The target is a DUF3140 domain-containing protein from Thioclava, or possibly one domain of it: MTQDEQRDILDDWHDLMNMKPAELEAWLDTEESRSACAMLGQNGQLTALKVLELARLKPTDLTAAEWSKMREITFDIERTLAAGRPADLSQQAAWRYALMNCGHDPLRY

The starting binder is a nanobody, numbered sequentially along its chain: DVQLQESGGGLVQAGGSLRLSCAASGSFSRSKNIGWWRQAPGKEREFVARIRSDGRKKLADSVKGRFTISIDSAENTLALQMNRLKPEDTAVYYCFALRNGFYWGQGTQVTVSS

Predicted structure:
């Protein structure tokens, strides 16, 4: 993986990870987080735990597998956002909570 | 409250070219990322290309070497030059902007006939 690819992954990560680690930890304690569906073949809360692990590492300490995982998570967020906000209110909540389990709150500015 | 409007779609034969444009209103020009996604019939939307605020570009592997993305900051418009089009490129093409969330245009239809 090139330095340009790594920079691109980091920039995507910083753009999309809009929940701070403490906020994500608090979110994991909620019933809404526990009930959120897994996205793209991943268990929801397992993804959030991985996000917390990755957020503690310096870029110089990341392994190739960890770089690839960061890219996978950011792409899953982007694909979920690209599918569009559901019109149904219960599906909107599920969509939002699944994203929050990836570290992204789509209602935050 | 960013408004995006695509134009330039149409019917073209395989091997042909089209140029899509996306005009923005309001504060869209200060977006972190702007670019294009597309949706073929019966499929989920897929990433096509984007430009970051620092000028770095990313294109999907399926369009590298055929599509070129550019921005005219003076006109606040985004362009997608599509060359050597294939039937597989048939889709509705959506302009997007990332700022504090994702904003989408209405889409423009591109149809590539064999």
């Amino acid at each position: 993986m090139t330095q340009d690819e790594q920079r691109d992954i980091l920039d995507d990560w910083h753009d999309l990870m809009n929940m701070k680690p403490a906020e994500l930890e608090a979110w994991l304690d909620t019933e809404e987080s526990r009930s959120a569906c897994a996205m793209l073949g991943q268990n929801g809360q397992l993804t959030a735990l991985k996000v917390l692990e990755l957020a503690r590492l310096k870029p110089t300490d990341l392994t190739a597998a960890e770089w690839s995982k960061m890219r996978e998570i950011t792409f899953d967020i982007e694909r979920t956002l690209a599918a569009g906000r559901p019109a149904d209110l219960s599906q909107q909540a599920a969509w939002r909570y699944a994203l929050m389990n990836c570290g992204h709150d789509p209602l935050r500015y | 409250d960013v408004q995006l409007q695509e134009s330039g779609g149409g019917l073209v034969q395989a091997g042909g070219s089209l140029r899509l444009s996306c005009a923005a209103s309001g504060s869209f020009s200060r977006s972190k990322n702007i670019g294009w996604w597309r949706q073929a019939p019966g499929k989920e939307r897929e990433f096509v290309a984007r430009i970051r605020s620092d000028g770095r570009k990313k294109l999907a592997d399926s369009v590298k070497g055929r599509f070129t993305i550019s921005i005219d900051s003076a006109e606040n418009t985004l362009a997608l030059q599509m060359n050597r089009l294939k039937p597989e490129d048939t889709a509705v093409y959506y302009c997007f902007a990332l700022r504090n969330g994702f904003y989408w245009g209405q889409g423009t239809q591109v149809t590539v006939s064999s």

The site is a strongly acidic helical surface, with the target's D8, D11, D12 and D15 lined up beyond R7. Nearby lie L16, a helical stretch bearing E78, R79, L81 and A82, and a loop with H104 and Y109. At the outset, the binder's CDR2 arginines R50, R52 and R56 face the aspartates, while framework W37 and W104 rest against the stretch around A82. All structures and outcomes here come from computation, and none has been measured in an experiment.

The first round tries R52->F in CDR2, and the predicted effect is strongly negative. The arginine forms salt bridges with the target's D11, D12 and D15, whereas with phenylalanine the calculation finds no convincing placement for the binder. A neutral ring presumably cannot satisfy that cluster of carboxylates.

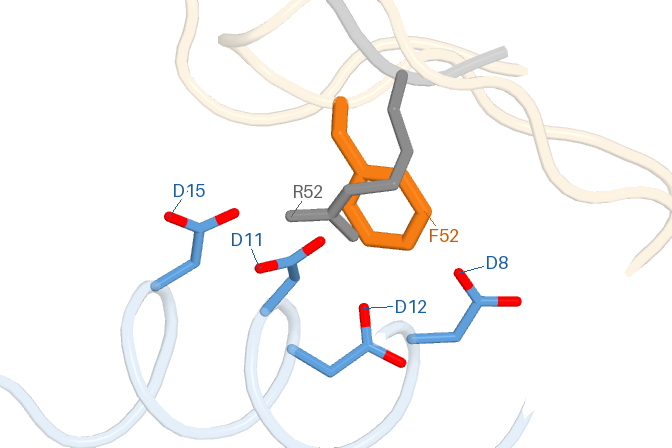
R52->F near the target's D8, D11, D12 and D15, with the old side chain gray, the new one orange and target residues blue. Here and below, any dashes link polar atoms that lie close in one sampled model; only those that persist from model to model count as bonds in the text.

N100->I, in CDR3, is predicted to bind more weakly than the starting design. Both side chains lie against the target's Y109, so the contacts offer no explanation.

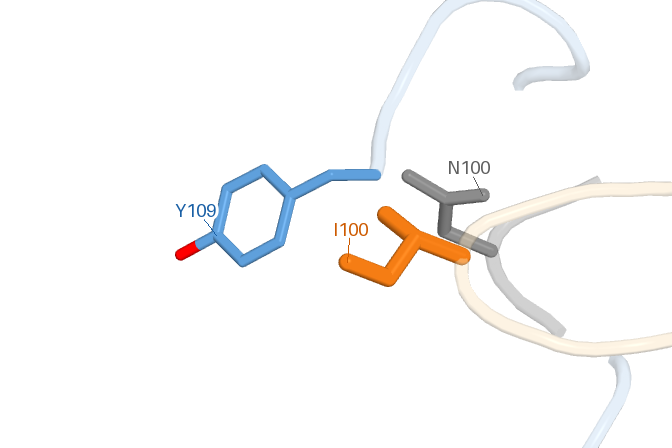
N100->I beside the target's Y109.

With R30->S in CDR1, the prediction is essentially unchanged. Neither residue makes lasting contact with the target, and although the binder's R52 loses its salt bridge to D11, there is no apparent cost. The starting design remains the current lead.

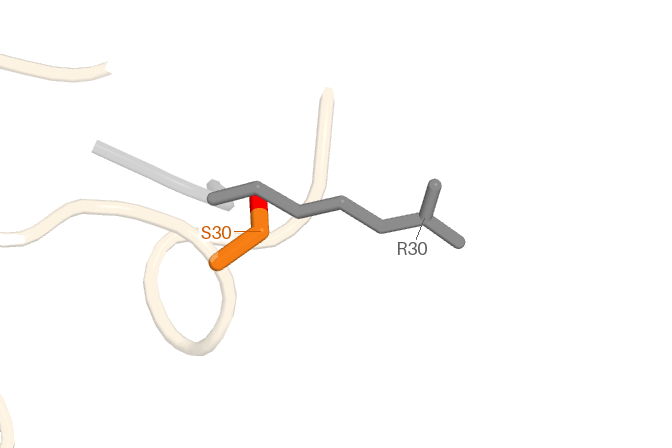
R30->S, with no target residue close enough to draw.

The next CDR1 swap, N33->R, is favored by the calculation. Asparagine only grazes the target's D12 and D15, but arginine makes salt bridges to both and to E78. Its length and charge seem well suited to tying these acidic groups together, even though the binder's R50 gives up D12. This becomes the current lead.

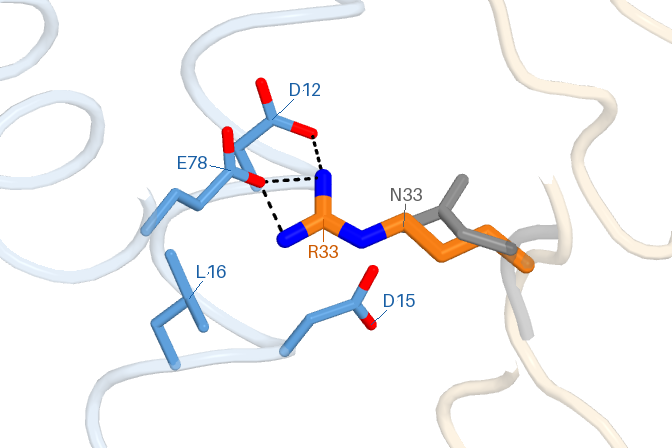
N33->R among the target's D12, D15, L16 and E78.

Pairing K32->R with R33->P in CDR1 has a negative predicted effect. Lysine 32 rests on the target's D15, which both new residues merely brush, and proline forfeits all the salt bridges of R33. The binder's R50 picks up D12 and E78, apparently without making up the loss. Proline is the likelier culprit, though the swaps are not separated.

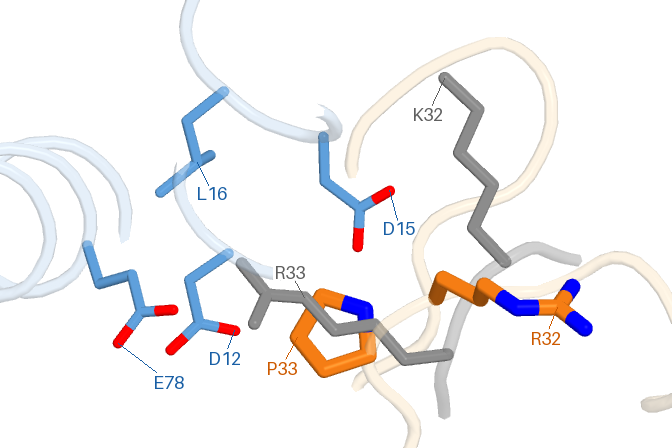
R33->P and K32->R near the target's D12, D15, L16 and E78.

A round combining R52->S in CDR2 with L98->A and N100->Q in CDR3 is strongly disfavored by the calculation. Serine keeps none of the arginine's contacts with the target's D11, D12 and D15. Alanine 98 loses the leucine's packing on D15 and only skims Y109, while Q100 makes a backbone-to-backbone hydrogen bond with Y109. The missing charge at 52 probably matters most, given the phenylalanine result.

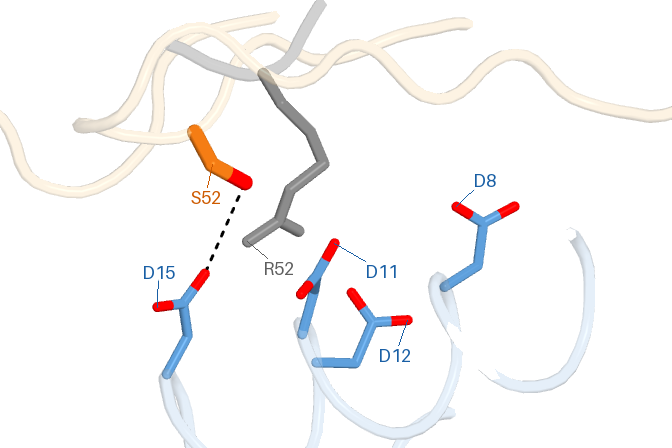
R52->S facing the target's D8, D11, D12 and D15.

R52->S returns alongside R56->K and L98->E, and this variant is predicted to bind far more weakly than the current lead. No reliable bound arrangement emerges. In the lead, R56 pairs with the target's D8 and D11, and L98 lies on D15. Removing one positive charge and adding a negative one near those aspartates plausibly does the damage, so lysine at 56 cannot be judged alone.

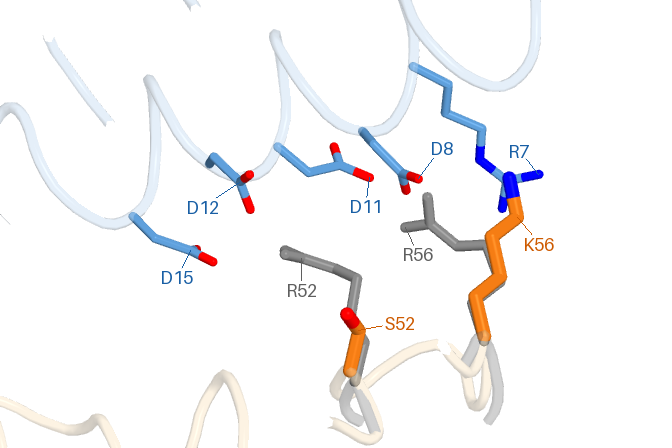
R56->K and R52->S, laid onto the earlier design's pose, near the target's R7, D8, D11, D12 and D15.

For K32->I in CDR1, the predicted effect is positive. Both residues pack against the target's D15, and the lysine makes no salt bridge there, so its charge may contribute little. Around it, the binder's R33 settles onto D15, R50 moves from D8 to D12 and K58 meets D8, while R52 loses its salt bridge to D12 and L98 leaves D15. No single contact explains the gain, but I32 is carried forward.

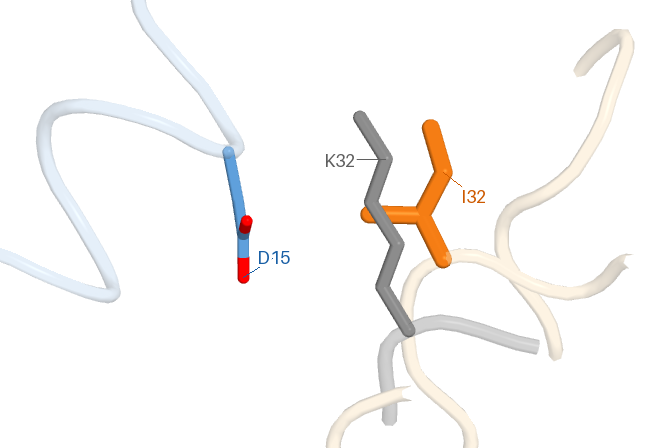
K32->I against the target's D15.

S29->L in CDR1, together with L98->Y and F102->W in CDR3, gives a design predicted to bind more tightly. Position 29 has no persistent target contact either way. At 98, the packing shifts from the target's Y109 to H104. Where phenylalanine 102 touches L81, tryptophan reaches L16, L81 and H104 and also hydrogen-bonds to H104. A broader ring with a hydrogen-bond donor seems to suit this partly hydrophobic patch, although the credit cannot be divided. All three swaps join the current lead.

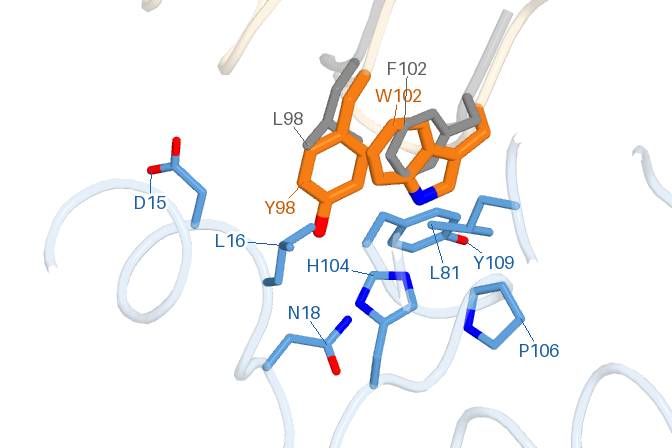
F102->W and L98->Y, with target residues including L16, L81, H104 and Y109.

The calculation heavily disfavors the combination of R33->Y and I34->V in CDR1 with Y98->F in CDR3. Tyrosine 33 offers a hydrogen bond to the target's E78 in place of salt bridges to D12, D15 and E78. Phenylalanine 98 lies on Y109 rather than H104, and position 34 makes no steady contact before or after. The binder's CDR2 arginines rearrange their pairings, but likely cannot replace the charge at 33.

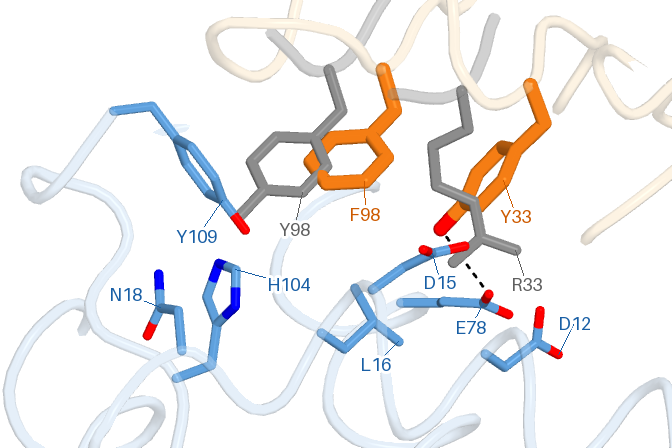
R33->Y and Y98->F, with target residues including D12, D15, E78, H104 and Y109.

Two CDR2 swaps, R50->K and D54->S, together have a positive predicted effect. Lysine keeps the arginine's salt bridge to the target's D12 and adds E78. Serine hydrogen-bonds to D11, where the aspartate has no steady contact, and removing a negative charge so near the acidic helix may also help. Meanwhile the binder's R52 trades its salt bridges with D11 and D15 for one with D8, and R33 gains packing on L16. Either swap could be responsible, and both enter the current lead.

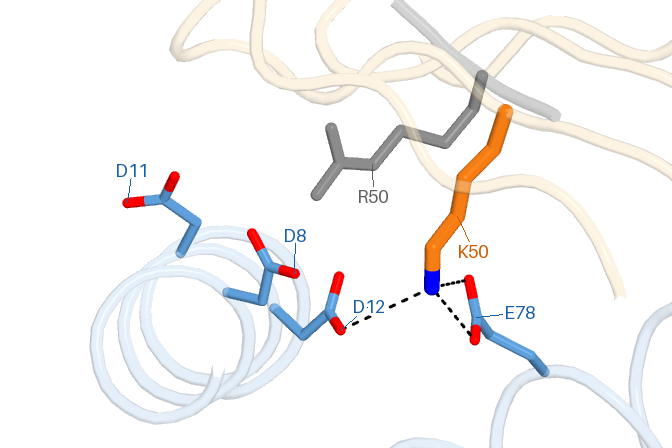
R50->K near the target's D8, D11, D12 and E78.

Reversing a CDR2 charge with R56->D leads to much weaker predicted binding. The arginine hydrogen-bonds to the backbone of the target's D4, lies along R7 and forms salt bridges with D8 and D11. Aspartate loses all of this and puts a like charge next to D11, which is probably repulsive. A new salt bridge from the binder's K58 to D8 does not rescue it.

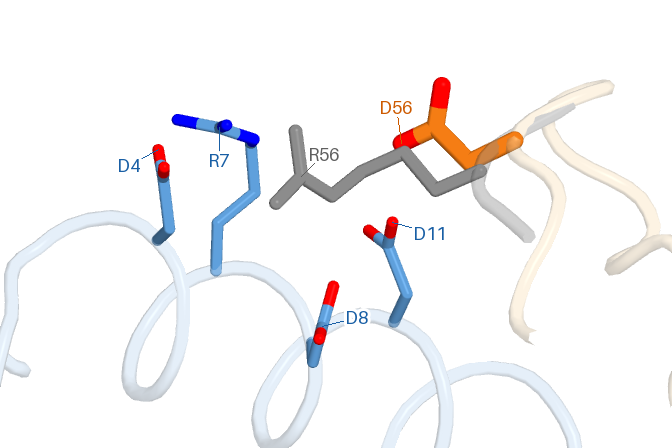
R56->D near the target's D4, R7, D8 and D11.

R33->M in CDR1, with Y98->A and N100->Y in CDR3, is disfavored by the calculation. Methionine still packs on the target's D15 and L16 but cannot form salt bridges. Alanine 98 loses H104, and tyrosine 100 rests on Y109 as asparagine does. The binder's W102 also slips off L16 and H104, so both the charged and the aromatic contacts may share in the loss.

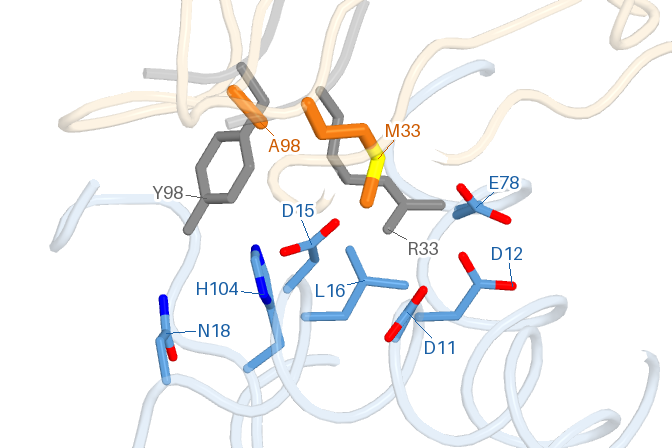
R33->M and Y98->A, with target residues including D12, D15, L16, E78 and H104.

S31->A in CDR1 makes no appreciable difference to the prediction and is not kept. Neither side chain holds a contact with the target.

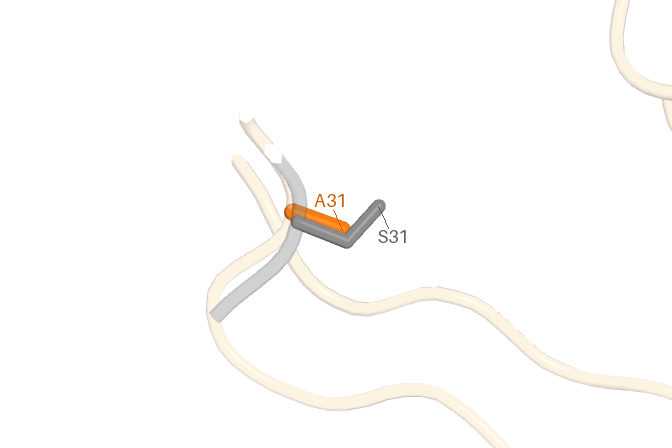
S31->A, with no target residue within drawing range.

The calculation is indifferent to F28->I, also in CDR1. Neither residue engages the target consistently, and the current lead retains phenylalanine.

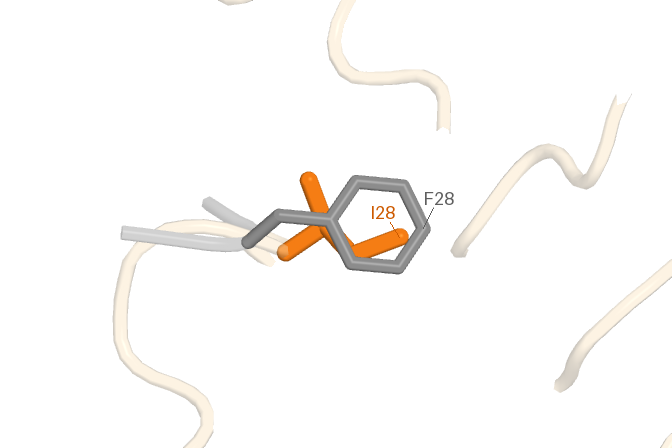
F28->I, with no target residue near enough to show.

After S53->A in CDR2, predicted binding stays about level. Serine hydrogen-bonds to the target's D15 through both backbone and side chain, and alanine preserves the backbone bond, suggesting that the hydroxyl is dispensable. The current lead keeps its serine.

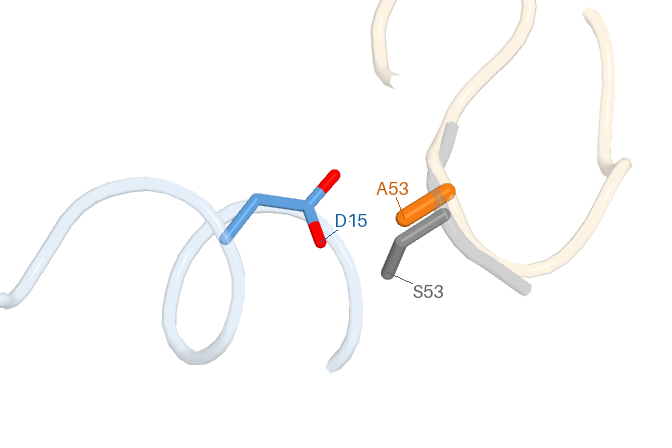
S53->A beside the target's D15.

The best design overall carries S29->L, K32->I, N33->R, R50->K, D54->S, L98->Y and F102->W. It is predicted to bind far more tightly than the start, with a confidently modelled interface: DVQLQESGGGLVQAGGSLRLSCAASGSFLRSIRIGWWRQAPGKEREFVAKIRSSGRKKLADSVKGRFTISIDSAENTLALQMNRLKPEDTAVYYCFAYRNGWYWGQGTQVTVSS

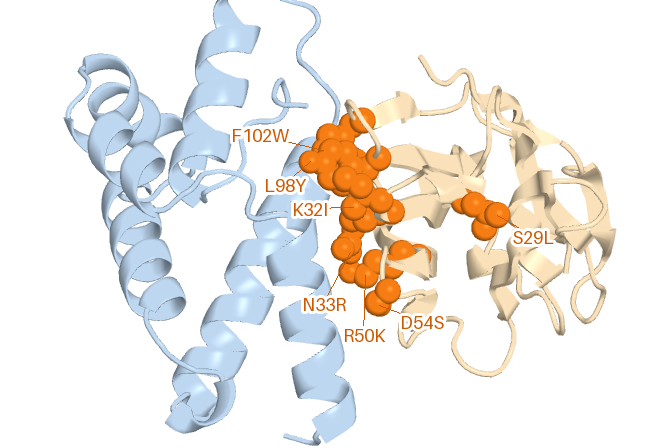
The final complex, with the target pale blue, the binder pale orange and side chains that differ from the start as orange spheres.

What the predictions favor against this target is, above all, long positive side chains facing its D8, D11, D12, D15 and E78. Arginines at binder positions 33, 52 and 56 carry that network, each supported by a single-swap comparison. Lysine at 50 and a small, neutral hydrogen-bonding residue at 54 are favored as a pair, and isoleucine is preferred to lysine at 32.

Beside the charges, the favored design sets aromatic rings against the target: Y98 and W102 on the patch formed by L16, L81 and H104, and the untested framework W37 and W104 around A82. Asparagine fares better than isoleucine at 100, while the swaps tried at 28, 30, 31 and 53 matter little. The predictions argue against neutral replacements for the three key arginines and against acidic side chains facing the target's aspartates.